# Mutating a nanobody against a TetR family regulator

The starting design is a 119-residue nanobody modelled against a TetR family transcriptional regulator from Eggerthellaceae.

Target: MSNAATMSPSPDTRPIRPLEGAGEDRRITRSKKAMRKALIELMEEYGFDGFTVNDLCARADLNRGTFYNHFKDKDDLLASLEEGVLEDLERFQAKMATLSMTQAMARAVTRQPLPLLVDLFSYLREQGDFLHAVLGDGGDVRFGPRLRDAICTNLVQSILHERYRNDSSPFVSYYVAFFASAYLGVIVRWIETGMGESPEDMARICMRLLFIKPGESIKL

Starting nanobody: QVQLQESGGGLVQAGGSLRLSCAASGFDGPIYFAGWYRQAPGKEREFVAAININGDTAYADSVKGRFTISRDNAKNTVYLQMNSLKPEDTAVYYCAALFLRGPAFYLYWGQGTQVTVSS

A model of the two together, with the target as the first chain:
């Protein structure tokens, strides 16, 4: 997905890569889109280890030559899709690093959703079919921890008091691991139950969970 | 039991100044985050200014350059200096404070103090 023809070039300092011709780009994009869809479907139906490249190509209505032009094997395809998601999430991390945590907490106090979290959950919903497959029983058991580290750990660290962000004590380390793992659980539950809550609702829920304690009513 | 006591509200002429105070008591630890919010009749409570434990501040656009939030950690007190007041600043001003204890933030609100700015 990260290699799709989603272009937002500007005549600025950003690197610009030459693109192939428009017809060739559309054919390559169409083929990769078909392979992504087939991978997702077959993972859900049989598990990743339950089908072959031939099965994937048949599902995608592509010949094997087309597949091998892009990928060595189905592991390469899966890894490419996983890396695409993680790369997209790194861009959210970069934006999050410029965020005023004082402003974010101010919004959370009155239950206003943080726009960057809304954007993050909107992205996760866009990838929801892939995430459901890869995080499920037939997917890749190693991806959940990578997703946690890419988004949940950084969110928890952004909330920590600055003094503790550079603190190497064991307690701080376990605090971060505890809440990062809990937020992965929140994301997984949302995906597994069909993403019925909006990205705005999920942004509110994630911030509210920081304020809930036993016996206290907090309306965030 | 934590309590937030607001003071310093009142009636003031447009262009004038007021200083609000929010004193926290009943918690053994510093305020992690404090904010001032205001609510005019018939409107939703809106953000005014905030300060975190590191002294980093944030302001609503409508008050930038006119209002200054500060804190005195020894007294567990947060201040809002309001200068160049306008009739549009008329509202009940509420202090909110977050305290961090273990893995959770504890949110408390003050009872509010009236600020009235006359033309």
């Amino acid at each position: 997905m990260s290699n799709a023809a989603t272009m937002s070039p500007s005549p600025d300092t950003r690197p610009i890569r030459p693109l192939e011709g428009a017809g060739e780009d559309r054919r390559i994009t169409r083929s990769k889109k078909a392979m992504r869809k087939a991978l997702i479907e077959l993972m859900e139906e049989y598990g990743f280890d339950g089908f072959t490249v031939n099965d994937l190509c048949a599902r995608a209505d592509l010949n094997r030559g087309t597949f091998y032009n892009h990928f060595k094997d189905k592991d390469d395809l899966l890894a490419s899709l996983e890396e695409g998601v993680l790369e997209d999430l790194e861009r959210f991390q970069a934006k999050m690093a410029t965020l005023s945590m004082t402003q974010a907490m101010a919004r959370a106090v009155t239950r206003q959703p943080l726009p960057l979290l809304v954007d993050l959950f909107s992205y996760l919903r866009e990838q929801g079919d892939f995430l459901h497959a890869v995080l499920g029983d037939g997917g890749d058991v190693r991806f959940g921890p990578r997703l946690r580290d890419a988004i949940c750990t950084n969110l928890v660290q952004s909330i920590l008091h600055e003094r503790y962000r550079n603190d190497s004590s064991p307690f701080v380390s376990y605090y971060v691991a505890f809440f990062a793992s809990a937020y992965l659980g929140v994301i997984v539950r949302w995906i597994e139950t069909g993403m019925g809550e909006s990205p705005e609702d999920m942004a509110r829920i994630c911030m509210r969970l920081l304020f809930i304690k036993p016996g206290e009513s907090i309306k965030l | 039991q934590v309590q937030l006591q607001e003071s310093g509200g009142g009636l003031v002429q447009a262009g004038g100044s007021l200083r609000l105070s929010c004193a926290a008591s009943g918690f053994d630890g510093p305020i992690y985050f404090a904010g001032w919010y205001r609510q005019a009749p018939g409107k939703e409570r809106e953000f005014v200014a905030a300060i975190n434990i590191n002294g980093d501040t944030a302001y609503a656009d409508s008050v930038k350059g006119r209002f200054t939030i500060s804190r005195d950690n020894a007294k567990n007190t947060v201040y809002l200096q309001m200068n160049s007041l306008k009739p549009e600043d008329t509202a009940v001003y509420y202090c909110a404070a977050l305290f961090l204890r273990g893995p959770a933030f504890y949110l408390y609100w003050g009872q509010g103090t009236q600020v009235t700015v006359s033309s």

Residues are numbered sequentially along each chain, not by an antibody scheme. All structures and binding effects here are computed, so experiments might show something different.

The nanobody's F33 in CDR1 and framework residues Y37, F47 and W109 rest on a helical stretch of the target from T102 to T110. CDR2 reaches target T102, H161 and E162. CDR3 lies over a largely hydrophobic surface that includes target M105, F179, L210 and F211.

## Round 1: I53H+A58S

Swapping in I53H+A58S is predicted to leave the nanobody about as good a binder. H53 keeps the contact with target H161 and adds E162, while S58 touches target T102 but no longer Q103. Binder N52 also loses its hydrogen bond to T102. The starting design remains the running best.

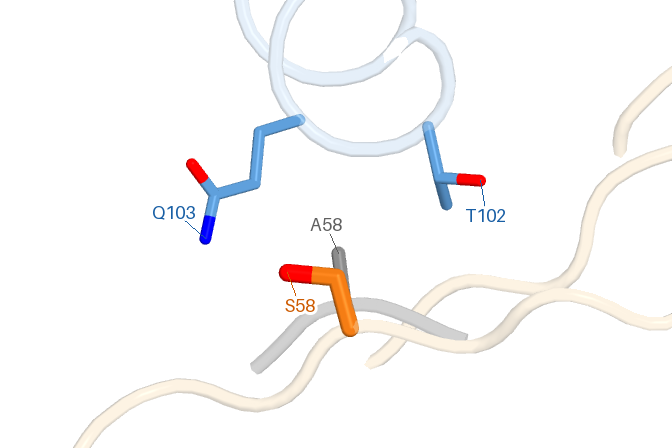
A58S beside target T102 and Q103, with the old side chain gray, the new one orange and target residues blue. Each close-up shows one of several predicted models, with close polar atoms joined by dashes; the discussion ignores those that don't recur across predictions.

## Round 2: D56S+L107F

From what the model says, D56S+L107F likely diminishes binding. Originally, the D56 backbone hydrogen-bonds to target T102 and L107 rests on target V109. The mutant cannot be placed reliably, so contacts do not reveal which mutation is responsible, and both are dropped.

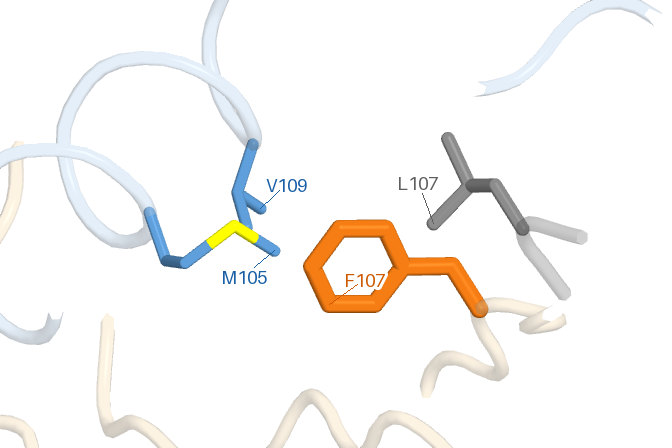
L107F with target M105 and V109.

## Round 3: L98W

Carrying L98W, the nanobody is expected to attach far less firmly. L98 nestles among target M105, V109 and F211, and with tryptophan no convincing complex emerges. The large ring probably overfills a space that suits leucine, so L98 stays.

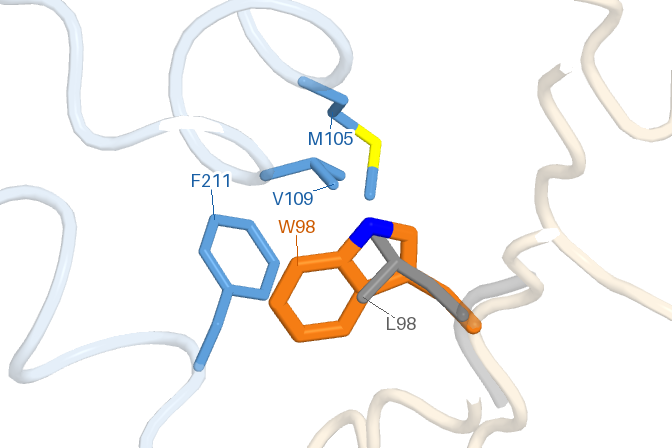
L98W among target M105, V109 and F211.

## Round 4: I51F

According to the structural model, I51F leaves binding essentially unaffected. Both side chains only graze target T102, suggesting that this CDR2 position contributes little directly. The running best is unchanged.

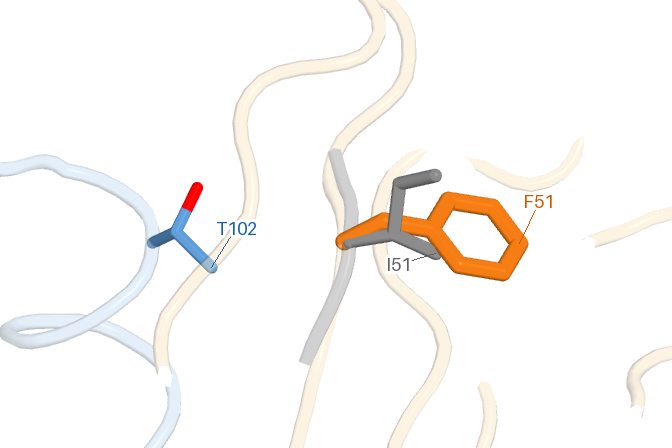
I51F near target T102.

## Round 5: N52T+L107E

Swapping in N52T+L107E gives a weaker predicted binder. T52 touches target T102 without asparagine's hydrogen bond. E107 gives up leucine's packing on target V109 and merely brushes it and R208. A charge beside a hydrophobic surface is a plausible cost, though neither mutation is tested alone. Neither is kept.

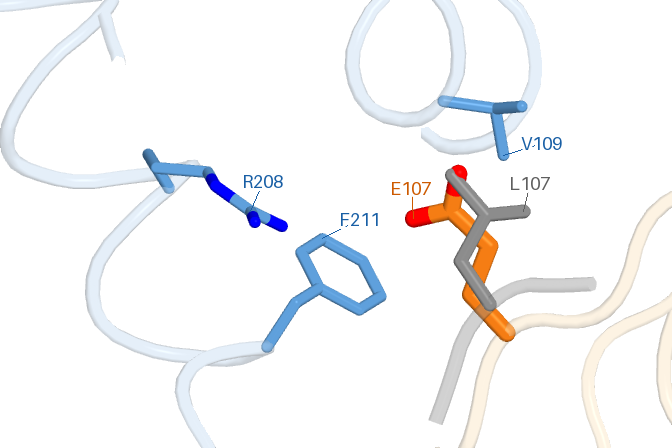
L107E with target V109, R208 and F211.

## Round 6: D56V+P103Y

The model suggests that D56V+P103Y diminishes binding. V56 preserves the backbone hydrogen bond to target T102. Position 103, however, leaves target F179 for F171 and Y175, while binder L98 loses target V109 and binder F105 loses target M105. Tyrosine may be pulling CDR3 out of place, and the pair is discarded.

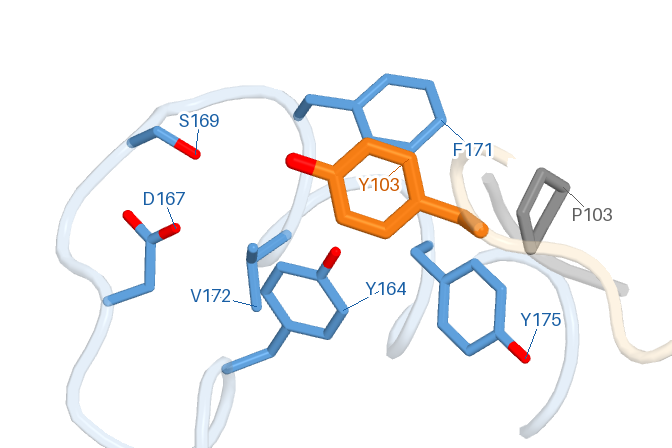
P103Y near target F171, V172 and Y175, with the old binder laid onto the new pose.

## Round 7: F105I

Carrying F105I, the nanobody is predicted to attach about as firmly. Isoleucine still lies against target L210 and F211, but loses M105 and the backbone hydrogen bond with L210. The contacts do not explain why these losses cost so little. The running best keeps F105.

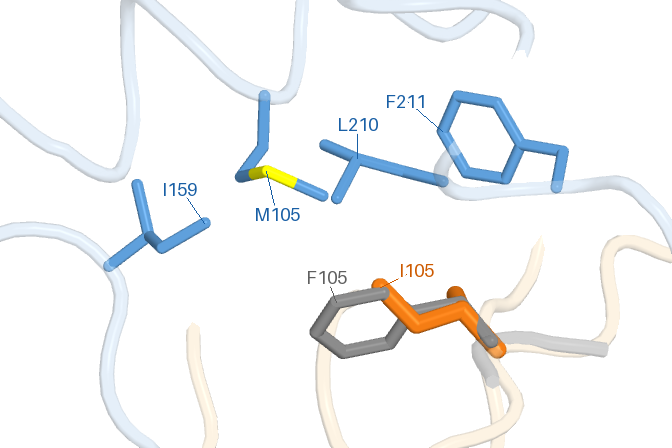
F105I with target M105, I159, L210 and F211.

## Round 8: N52I+Y106F

In the structural model, N52I+Y106F leaves binding about the same. I52 replaces the hydrogen bond to target T102 with packing, and F106 adds target P214 to the existing K213 contact. That hydrogen bond thus appears dispensable, but the pair is not carried forward.

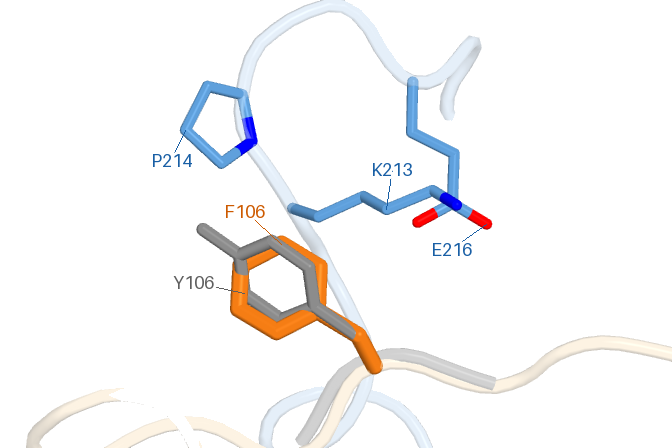
Y106F beside target K213, P214 and E216.

## Round 9: N54M

Swapping in N54M is expected to give a comparable binder. Methionine leans on target E162 where asparagine forms a hydrogen bond, apparently an even trade. The starting design is still the running best.

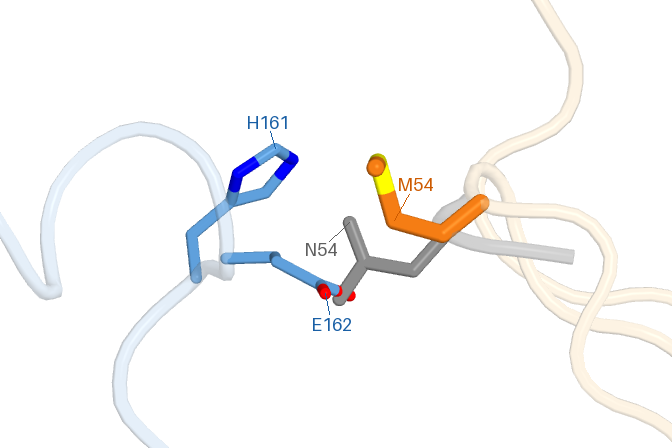
N54M beside target H161 and E162.

## Round 10: N52L+A104L

From what the model says, N52L+A104L likely enhances binding. L52 exchanges the hydrogen bond to target T102 for contact with M101. Where A104 only skims target L210, I212 and K213, the longer leucine settles on L210. The backbone of binder L107 also gains a hydrogen bond to target K213.

Both mutations add hydrophobic packing, so either or both may contribute. This design becomes the running best.

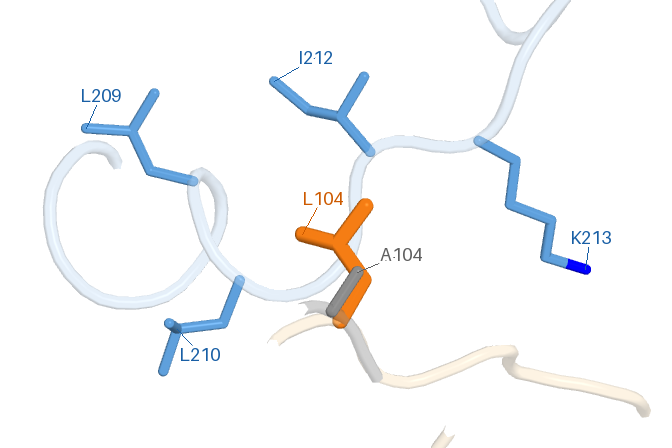
A104L with target L209, L210, I212 and K213.

## Round 11: F105V+Y108R

Carrying F105V+Y108R, the nanobody is expected to attach less firmly. V105 retains target F211 but loses M105, I159 and the backbone hydrogen bond with L210. Position 108 stays peripheral, grazing target E216 instead of K213.

The nanobody shifts: its L104 gains target K213, but its I53 and P103 lose target H161 and F179, and its L107 loses the hydrogen bond to K213. Valine may be too small to anchor the loop, although arginine could share the blame. Both are dropped.

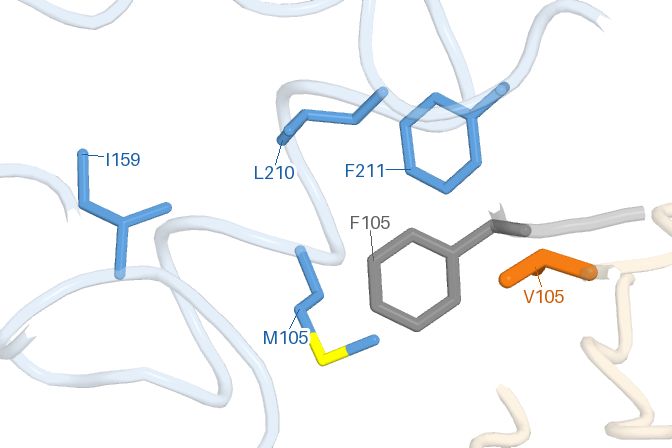
F105V with target M105, I159, L210 and F211.

## Round 12: I53V+Y106F

According to the structural model, I53V+Y106F makes little difference to binding. The shorter V53 hardly reaches target H161, and F106 loses target K213 without finding a steady partner. Binder L98 gains target M105, while binder F105 loses target I159. The contacts at 53 and 106 seem minor, and the running best stands.

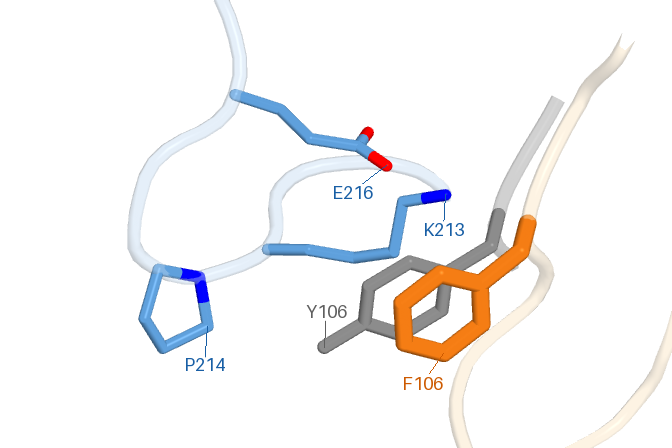
Y106F with target K213, P214 and E216.

## Round 13: A50V+Y108R

Swapping in A50V+Y108R is predicted to make a far weaker binder. A50 lies just within reach of target T102 and A106, and Y108 brushes target K213. The mutant has no dependable binding geometry. Valine might crowd the target helix, but Y108R appears in both this setback and round 11, so the cause is unresolved. Neither is kept.

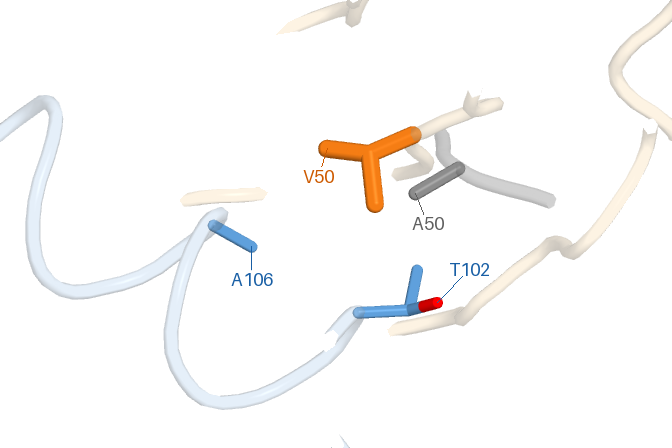
A50V near target T102 and A106.

## Round 14: F33W+L52I

The model indicates that F33W+L52I likely enhances binding. W33 keeps phenylalanine's contacts with target M105, A106 and V109, adds T102, and hydrogen-bonds to the T102 backbone. I52 touches target T102 as well as M101. Binder L98 gains target M105, although binder L107 loses its hydrogen bond to target K213.

Tryptophan offers a broader ring and an NH donor that phenylalanine lacks, which plausibly helps, but its effect is not isolated. Both mutations enter the running best.

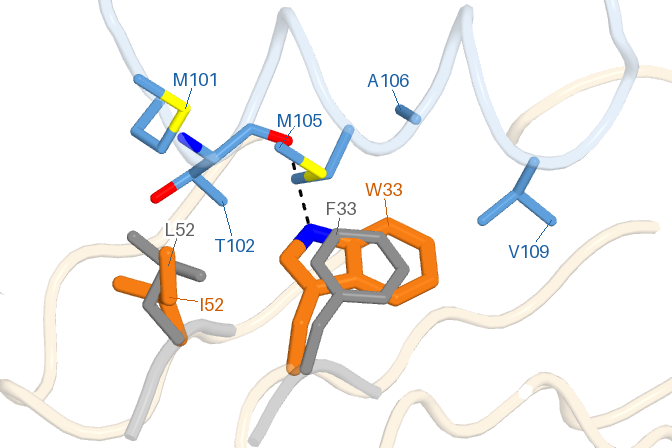
F33W+L52I along target M101, T102, M105, A106 and V109.

## Round 15: I53L+F105L

Carrying I53L+F105L, the nanobody is predicted to attach with similar firmness. L53 still meets target H161. L105 reproduces phenylalanine's contacts with target M105, L210 and F211, including the backbone hydrogen bond, though binder L104 loses L210. An aromatic ring seems optional at binder position 105. The running best is unchanged.

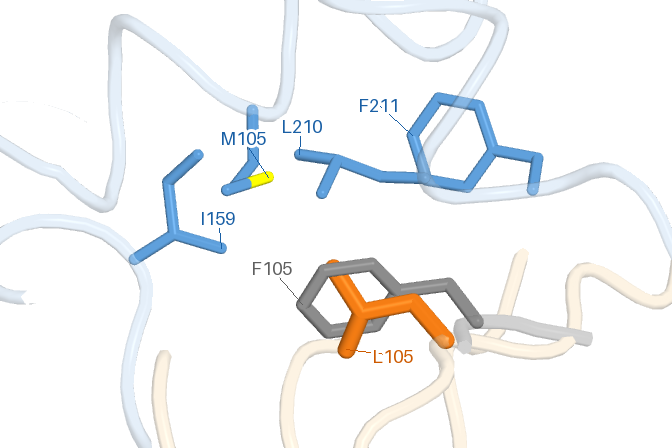
F105L with target M105, I159, L210 and F211.

## Round 16: W33L+I52E

According to the structural model, W33L+I52E sharply decreases binding, and no trustworthy complex is found. Leucine cannot supply tryptophan's hydrogen bond to target T102 and offers the helix less surface. Glutamate brings a charge to where I52 packs against target M101 and T102. Either could be damaging, and both are discarded.

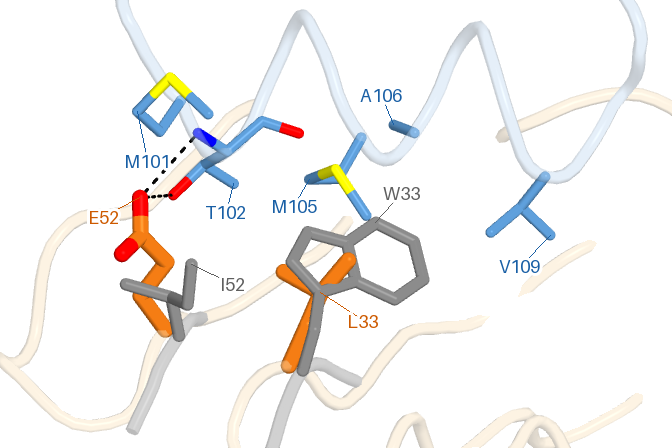
W33L+I52E along target M101, T102, M105, A106 and V109.

## Round 17: P103I

Swapping in P103I gives a stronger predicted binder. Proline touches target Y175 and F179. Isoleucine keeps both and extends to V156, I159, L160 and L210. Its backbone also hydrogen-bonds to target Y175, perhaps using the NH that proline lacks.

Nearby, binder F105 gains a backbone hydrogen bond with target I212, binder Y106 moves from target K213 to I212, and binder L107 gains target F211. This single mutation appears to fill a hydrophobic pocket and seat CDR3 more snugly, and it is kept.

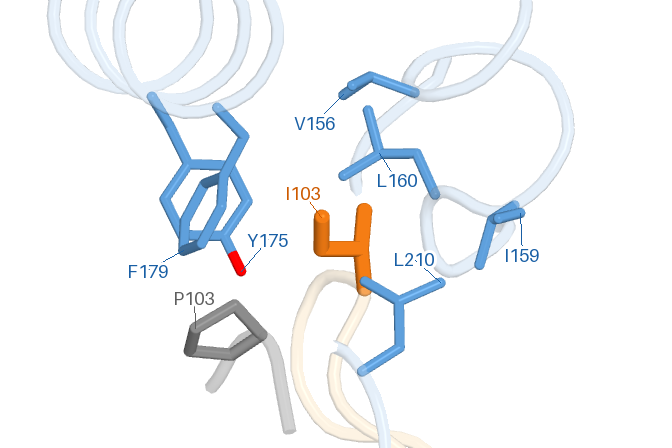
P103I among target V156, I159, L160, Y175, F179 and L210.

## The final design

The best design overall carries F33W+N52I+P103I+A104L. It is predicted to bind far better than the start, and its interface is modelled with confidence.

Final nanobody: QVQLQESGGGLVQAGGSLRLSCAASGFDGPIYWAGWYRQAPGKEREFVAAIIINGDTAYADSVKGRFTISRDNAKNTVYLQMNSLKPEDTAVYYCAALFLRGILFYLYWGQGTQVTVSS

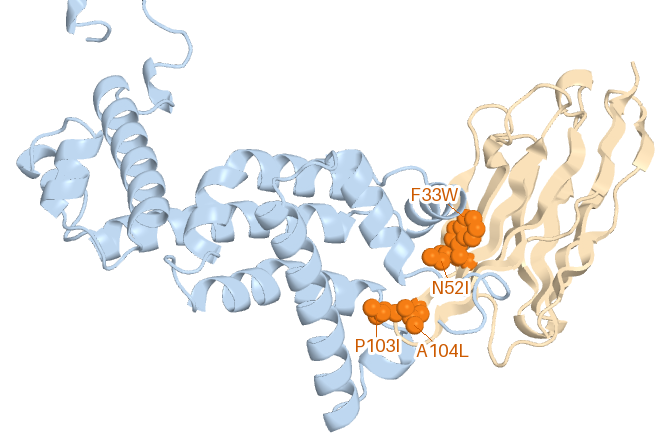
The whole final complex, with the target pale blue, the binder pale orange and side chains that differ from the start as orange spheres.

## What this target wants from a binder

The predictions favor hydrophobic coverage of two neighboring surfaces, supported by hydrogen bonds to the target's backbone. Along the helix from target M101 to T110, they favor aromatics that can donate a hydrogen bond, as binder W33 and Y37 do. An aliphatic side chain at binder position 52 and framework F47 and W109 complete this face.

On the second surface, the predictions favor binder I103 in the pocket around target I159, Y175 and F179, the only gain traced to a single mutation. Beside it, binder L104 covers target L210, and binder position 105 accepts phenylalanine, leucine or isoleucine. Leucines at binder positions 98 and 107 bridge target V109 and F211, while the CDR3 backbone pairs with target L210 and I212. Binder positions 51, 53, 54 and 106 tolerate the substitutions tried without evident benefit.

The clearest thing to avoid is tryptophan's bulk at binder position 98. With less certainty, because they come in pairs, the predictions also disfavor glutamate at 52 or 107, leucine at 33, valine at 50 or 105, tyrosine at 103, phenylalanine at 107, arginine at 108, and serine or valine at 56.